User: The target is a CHC2-type zinc finger domain-containing protein from Pseudomonadota.

Target sequence: MVRKSLDFAAIERAAMANIETIVRQALPRGKMSGHEYLALNPRRADKHIGSFKVNLRTGKWADFASGDSGGNIISLVSYACDVSYYEAAEHLAKQLGVGGVQHD

Starting minibinder: GEKSAAERYYSSEEAFLDAAQEIDNAMMEILSAVQEGISPEELERLIRDLEALLRELHLEGGAWARKYRADLEEIRREMAQ

Modelled complex:
């Protein structure tokens, strides 16, 4: 079965509209600091909050210790949860009720 | 400690994050094209373009580039079926 068509742009817009909920779920031990969410990198043995940052206004994120980075919330979820980009988008579509999976 | 090569190459956080966004935009374009039914040959061309972009932007190292490669390999396998 081929993967179903997802509206990635609509999903990203909805993710941005719900960004605080999503970042707290994906990076549960972080904190808000101005327009940033500061967290531990979930993909490495990180012990100090602040190395992983998400810009809550733009959805861009980076871990400045490792150099890993991305430019949207779908990629953030893909990175943090170690799932494919499609799986992250599909999860967000279901969670947010947008860009839903369709047959045909 | 030492910064990644990408951090050393870029003079500001914003320039670095803009580069990361370019990569994510390119990935989204590939995935959209796959949904529209591109050929395996066209997929390979788009993957080569993404790899060139990663190299050009000094983002080819580390776990994130490996993650995108794994995602694209899965798509390759699905198209071969």
């Amino acid at each position: 079965m081929v993967r179903k068509s997802l509206d990635f742009a609509a999903i990203e817009r909805a993710a941005m509209a719900n960004i605080e909920t999503i970042v707290r779920q994906a990076l549960p031990r972080g904190k808000m600091s101005g327009h940033e969410y500061l967290a531990l990198n979930p993909r490495r043995a990180d012990k100090h909050i602040g190395s992983f940052k998400v810009n809550l206004r733009t959805g861009k994120w980076a871990d400045f210790a490792s150099g890993d980075s991305g430019g949207n919330i779908i990629s953030l979820v893909s990175y943090a949860c170690d799932v494919s980009y499609y799986e992250a988008a599909e999860h967000l579509a279901k969670q947010l009720g947008v860009g839903g999976v369709q047959h045909d | 400690g030492e910064k990644s090569a990408a951090e050393r190459y870029y003079s500001s956080e914003e320039a670095f994050l803009d580069a990361a966004q370019e990569i994510d935009n390119a990935m989204m374009e590939i995935l959209s094209a796959v949904q529209e039914g591109i050929s395996p040959e066209e997929l390979e061309r788009l993957i080569r373009d993404l790899e060139a972009l990663l190299r050009e932007l000094h983002l080819e190292g580390g776990a994130w580039a490996r993650k995108y490669r794994a995602d694209l390999e899965e798509i390759r396998r699905e198209m071969a079926q």

Model: All structures and outcomes here are computed predictions, with no confirmation by experiment.

User: What does W64Q do in the binder's helix 4?

Model: It is predicted to improve binding greatly and becomes the incumbent. Trp64 lies against target Trp61, Ser75 and Tyr79 and hydrogen-bonds to the Ser69 backbone. Gln64 touches only Ser69, but binder Ala63 now reaches target Asp68 and Tyr79, and binder Lys67 forms a salt bridge with target Asp82. Removing the bulky ring may let the helix settle better.

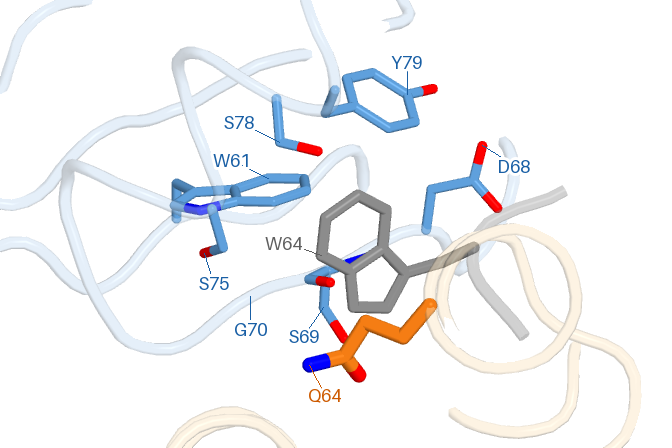
W64Q is shown with the old side chain gray, the new one orange, and target residues including Trp61, Ser69 and Tyr79 blue. The close-ups each come from a single predicted structure, whose polar contacts are dashed; only those that persist from model to model count as bonds in the text.

User: How about L17W, A20S, Q35W and G62H together?

Model: This mutant ranks far worse and is dropped. In the incumbent, Leu17 meets target Lys60, Ala20 meets target Ser69 and Gly70, Gln35 meets target Ser5, Leu6 and Phe8, and Gly62 grazes target Asp68. Larger side chains might crowd these sites, but the mutant cannot be placed reliably, so the cause is unclear.

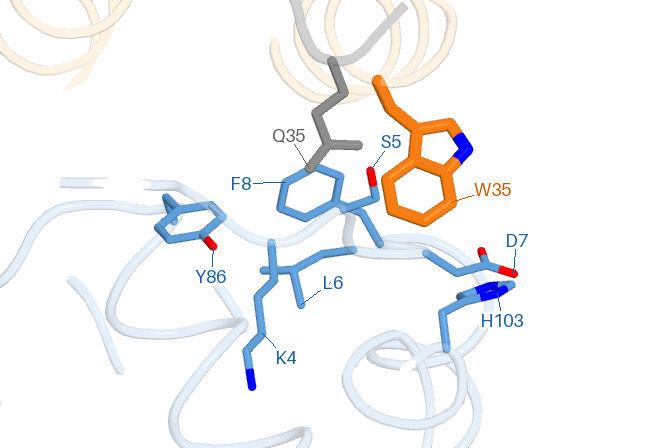
Q35W is shown near target Ser5, Leu6, Phe8 and Tyr86.

User: And D24S, in helix 2?

Model: It is predicted to bind more weakly, so Asp24 stays. The aspartate hydrogen-bonds to target Ser75 and the backbone of Gly71 and Asn72. Serine keeps only Gly71, probably being too short to span the site.

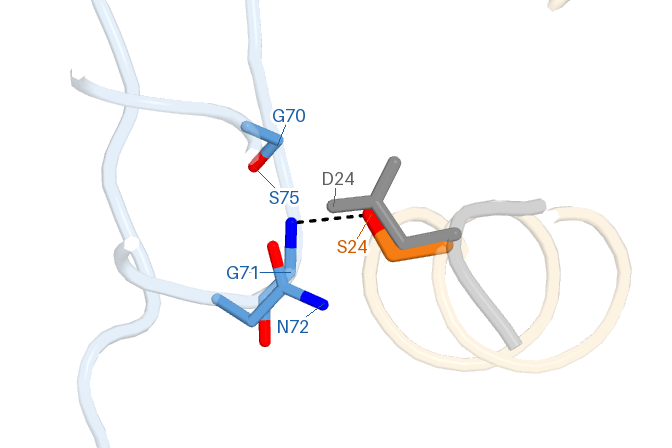
D24S appears beside target Gly71, Asn72 and Ser75.

User: What about A20S with Q64T?

Model: The ranking hardly moves, and neither is kept. Ser20 retains alanine's contacts with target Ser69 and Gly70 and adds a hydrogen bond to Ser69. Thr64 bonds to that serine's backbone, where glutamine simply touched the residue. The new bonds may only repay the cost of shedding water.

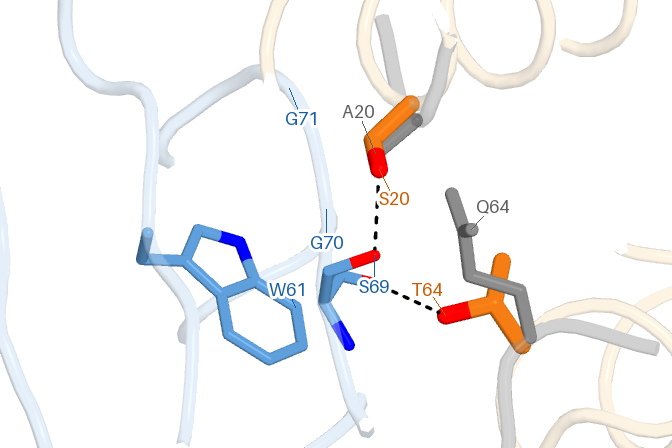
A20S and Q64T are drawn with target Trp61, Ser69 and Gly70.

User: How does Q35M fare?

Model: It ranks about the same, so Gln35 remains. Methionine still touches target Ser5 and Phe8, and exchanges a hydrogen bond to the Leu6 backbone for contact with Tyr86, apparently an even trade.

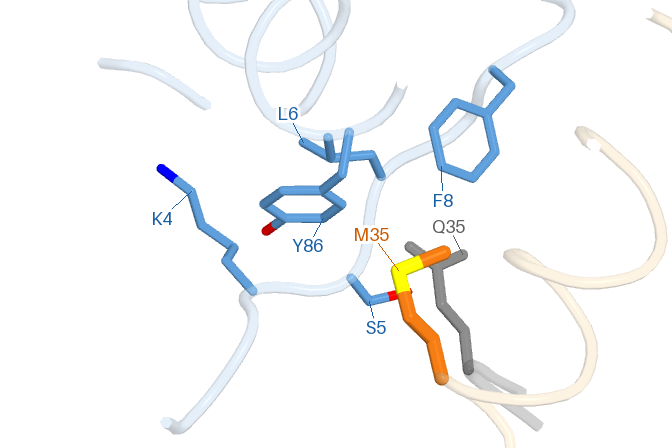
Q35M is shown with target Ser5, Leu6, Phe8 and Tyr86.

User: What happens with M27L and D71E?

Model: The pair outperforms the incumbent in silico and takes its place. In helix 2, Leu27 rests on target Tyr85, whereas methionine had no stable partner. In helix 4, Glu71 keeps aspartate's contact with target Ser84 and extends its backbone hydrogen bonding from Tyr85 to Tyr86 as well, plausibly through longer reach. Either replacement could be responsible.

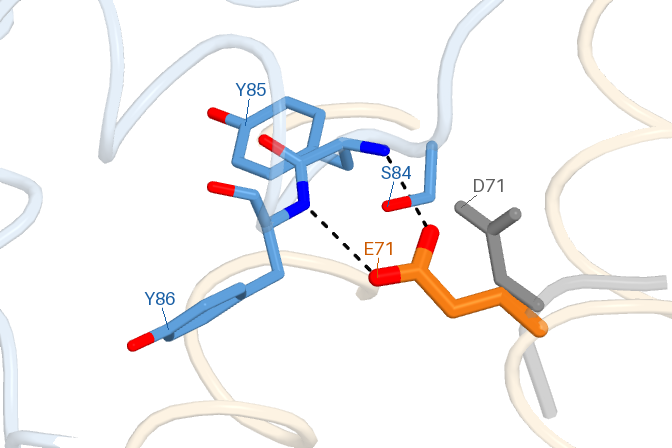
D71E appears beside target Ser84, Tyr85 and Tyr86.

User: And D18E with D24N?

Model: They are predicted to impair binding and are set aside. Glu18 loses aspartate's salt bridge to target Lys60. Asn24 still bonds to target Gly71 and Ser75, but no longer to the Asn72 backbone, perhaps because an amide accepts hydrogen bonds less well than a carboxylate. Both losses may matter.

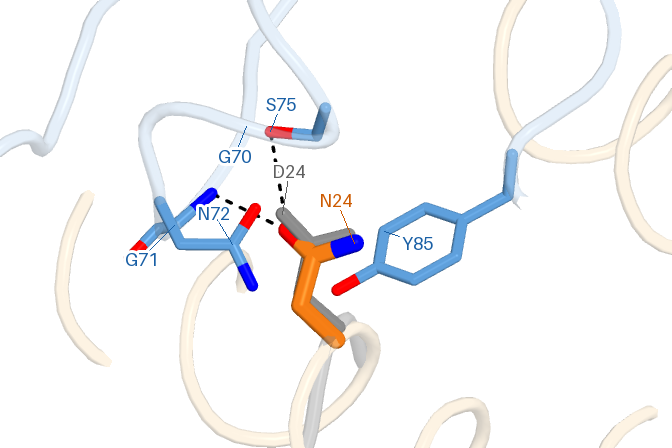
D24N is drawn with target Gly71, Asn72 and Ser75.

User: What do L31I and E71G do?

Model: The mutant underperforms in silico, leaving the incumbent in place. Ile31 touches target Phe8 and Tyr85 as leucine does, while Gly71 gives up glutamate's hold on target Ser84, Tyr85 and Tyr86. Glycine, which also tends to destabilize helices, is the likelier cause.

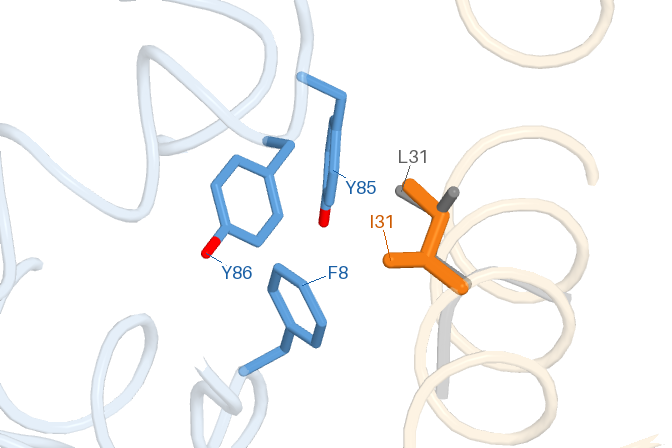
L31I is shown beside target Phe8, Tyr85 and Tyr86.

User: What about F16P, in helix 2?

Model: It ranks worse, so Phe16 stays. The ring covers target Ala62, Phe64, Gly67 and Ser69, whereas proline makes no lasting contact. Binder Glu13 also loses target Phe64 and its salt bridge to Lys53, suggesting that proline disturbs the surrounding helix.

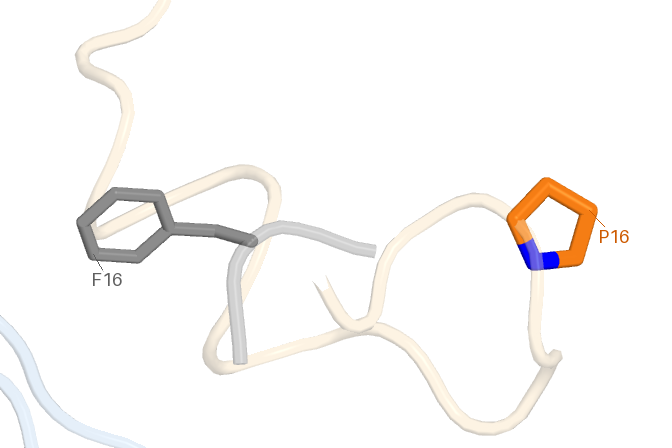
F16P is shown with the old binder overlaid on the new pose, and no target residue near enough to draw.

User: And S4T, in the binder's opening loop?

Model: Predicted binding is essentially unchanged, and the incumbent stands. Serine only brushes the target loop from Phe64 to Gly67. Threonine settles against Ser66 and Gly67 there, to no evident benefit.

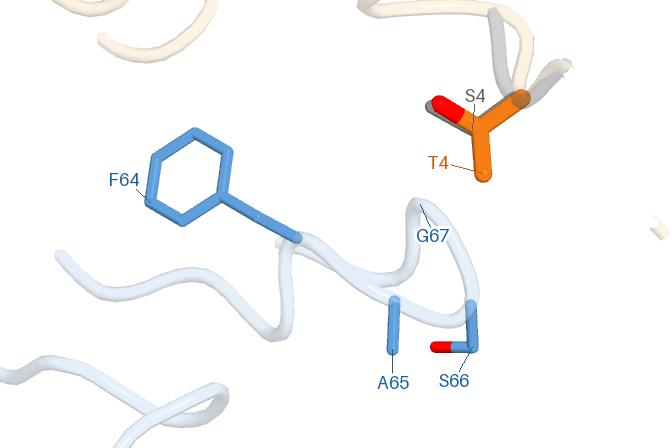
S4T appears with target Phe64, Ala65, Ser66 and Gly67.

User: Suppose S4T comes with E2P, A6F and M28A?

Model: This mutant is predicted to bind more tightly, and all four replacements carry forward. Thr4 again meets target Ser66 and Gly67, while position 2 stays off the interface. Phe6, in helix 1, offers target Phe64 an aromatic ring in place of a methyl group. Ala28 touches target Tyr85, where methionine touched Phe8. Aromatic packing is a plausible contributor, but it is not isolated.

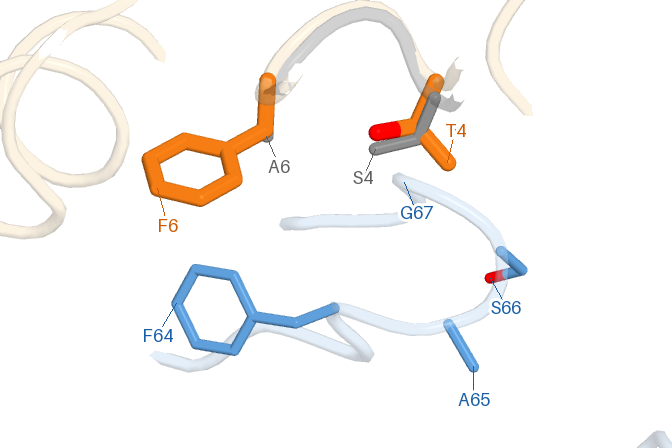
S4T and A6F are drawn with target Phe64, Ser66 and Gly67.

User: How do K3M, E22R, L27M and Y68H compare?

Model: They rank level with the incumbent and are not adopted. Positions 3 and 22 have no stable target partner either way, and His68 keeps tyrosine's contact with target Tyr85. Met27 largely withdraws from Tyr85 and binder Asp24 loses target Asn72, so the contacts do not explain the tie.

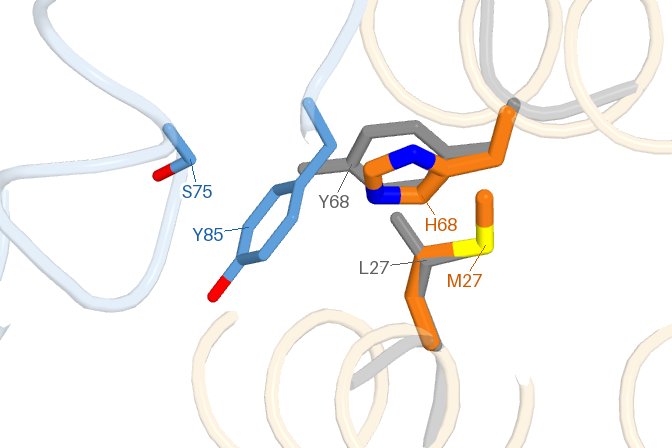
Y68H and L27M are shown with target Ser75 and Tyr85.

User: What does E74F do?

Model: It makes little difference in silico, so Glu74 remains. Glutamate only skims target Arg3 and phenylalanine finds no consistent partner, suggesting that this part of helix 4 is peripheral.

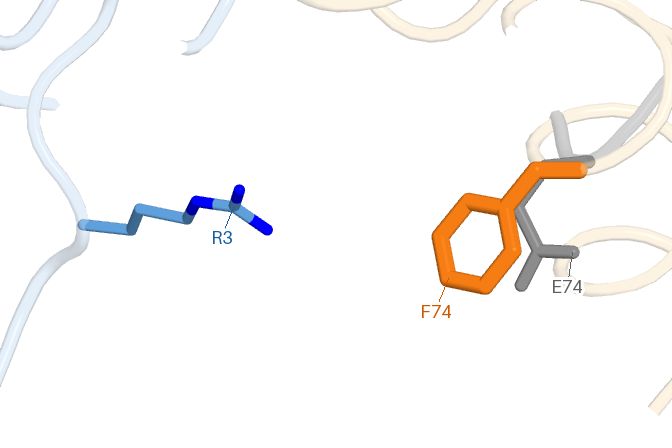
E74F appears with target Arg3.

User: And K67F?

Model: The mutant ranks about the same and is not kept. Lys67 touches target Ser78, Val83 and Ser84 and pairs with Asp82, but sits near the target's positive Arg43. Phenylalanine instead lies against Arg43 and Tyr79. New packing and relief from repulsion may offset the lost salt bridge.

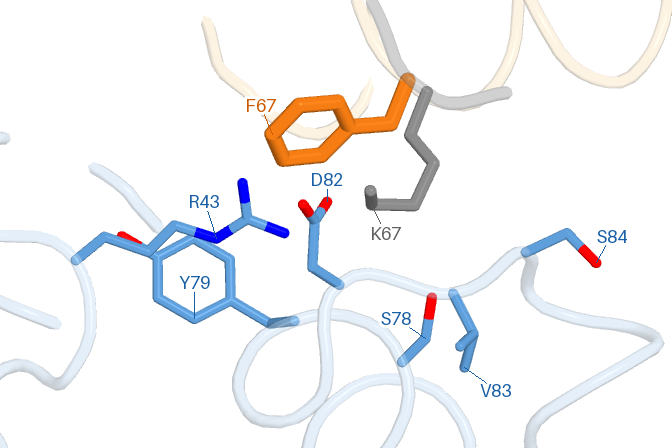
K67F is drawn with target Arg43, Tyr79 and Asp82.

User: What if T4S restores the serine?

Model: Predicted binding holds steady, and the incumbent keeps Thr4. Serine retains target Ser66 but loses Gly67. This suggests that the earlier gain comes from somewhere among E2P, A6F and M28A.

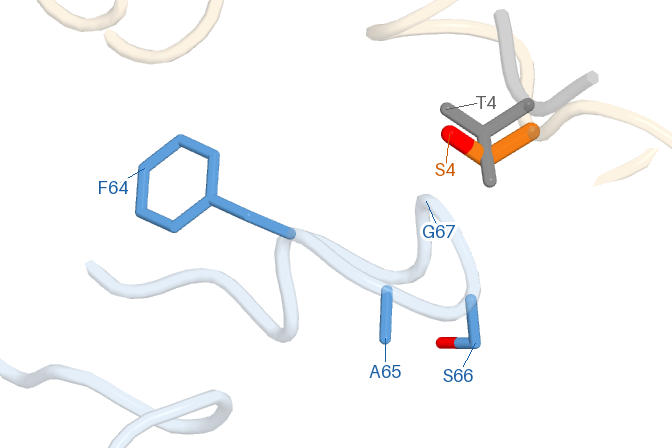
T4S is shown beside target Ser66 and Gly67.

User: How about L17M with E71Y?

Model: They perform on a par with the incumbent in silico, and it stays. Met17 adds target Ala62 and Phe64 to leucine's Lys60 and Trp61 contacts. Tyr71 loses glutamate's backbone bonds but touches target Ser84 and Tyr86 and hydrogen-bonds to Arg3, which also pairs with binder Glu74. Gains and losses may cancel.

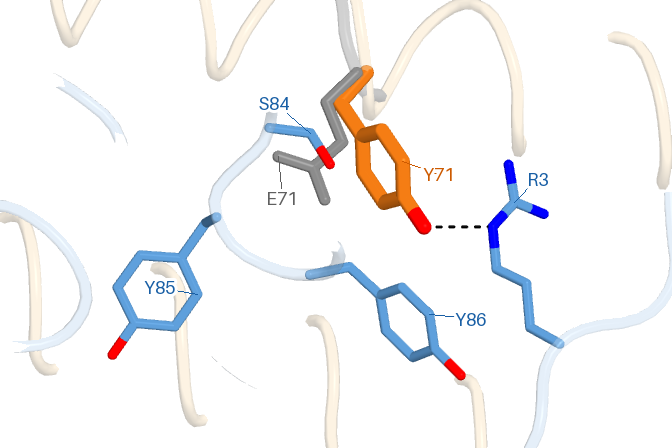
E71Y appears with target Arg3, Ser84, Tyr85 and Tyr86.

User: What comes of L17F, L31M, Q35F and E74Q?

Model: The ranking is much the same, so none is retained. Phe17 adds target Ala62 and Phe64, and Met31 adds target Tyr86. Phe35 spreads onto target Arg3, Lys4 and Tyr86 but loses the Leu6 backbone bond. Position 74 still only grazes Arg3, and binder Ala28 leaves target Tyr85. Broader hydrophobic contact brings no net predicted gain here.

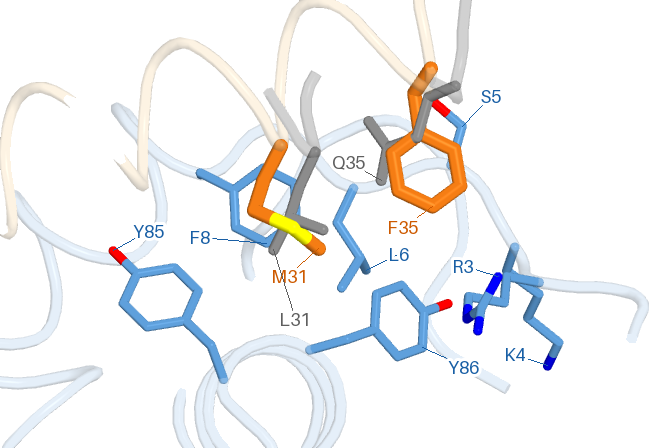
Q35F and L31M are drawn with target Arg3, Ser5, Phe8, Tyr85 and Tyr86.

User: And Q21E with L31I?

Model: Binding is predicted to stay about the same, and the incumbent holds. Glu21 turns glutamine's contact with target Lys60 into a salt bridge, perhaps redundant because binder Glu14 and Asp18 already pair with it. Ile31 keeps target Phe8 and Tyr85, although binder Gln35 loses Phe8 and binder Lys67 loses target Ser84. Isoleucine's apparent tolerance supports E71G as the cause of the earlier decline.

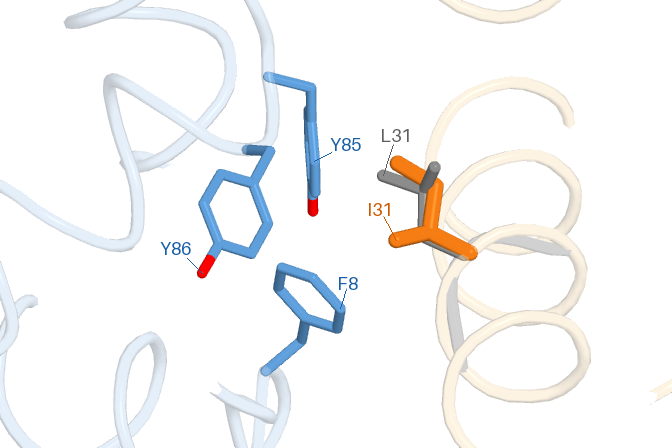
L31I is shown with target Phe8, Tyr85 and Tyr86.

User: Which design ranks best overall?

Model: The incumbent carrying E2P, S4T, A6F, M27L, M28A, W64Q and D71E ranks far better than the start, with a confidently predicted interface.

Its sequence: GPKTAFERYYSSEEAFLDAAQEIDNALAEILSAVQEGISPEELERLIRDLEALLRELHLEGGAQARKYRAELEEIRREMAQ

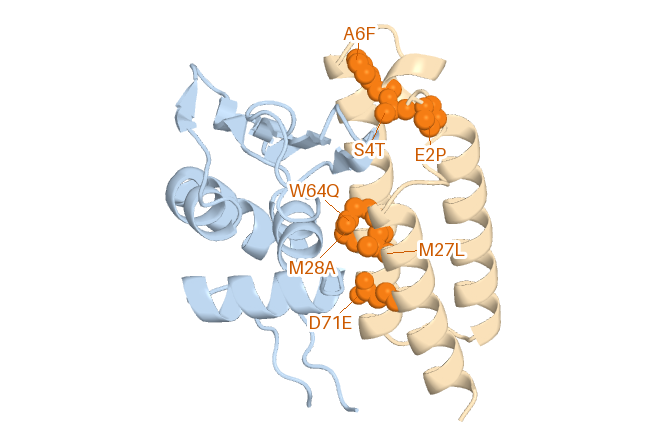
The final complex is shown with the target pale blue, the binder pale orange, and side chains that differ from the start as orange spheres.

User: What does this target want from a binder?

Model: In helix 2, the predictions favor aromatic Phe16 against target Ala62 and Phe64, acidic residues near target Lys53 and Lys60, and Asp24 bonding to target Gly71, Asn72 and Ser75. Hydrophobic side chains at binder positions 27 and 31 suit the target's Tyr85 and Phe8 patch, and binder Phe6 may help cover target Phe64.

In helix 4, they favor a modest polar residue at 64, glutamine or threonine, and a side chain at 71 long enough to reach target Ser84 and Tyr86. Binder positions 4, 35, 67 and 74 tolerate some variation.

They disfavor tryptophan at 64, proline at 16 and serine at 24. Less certainly, since these come in combinations, they also disfavor asparagine at 24, glycine at 71 and enlarging several closely seated residues at once.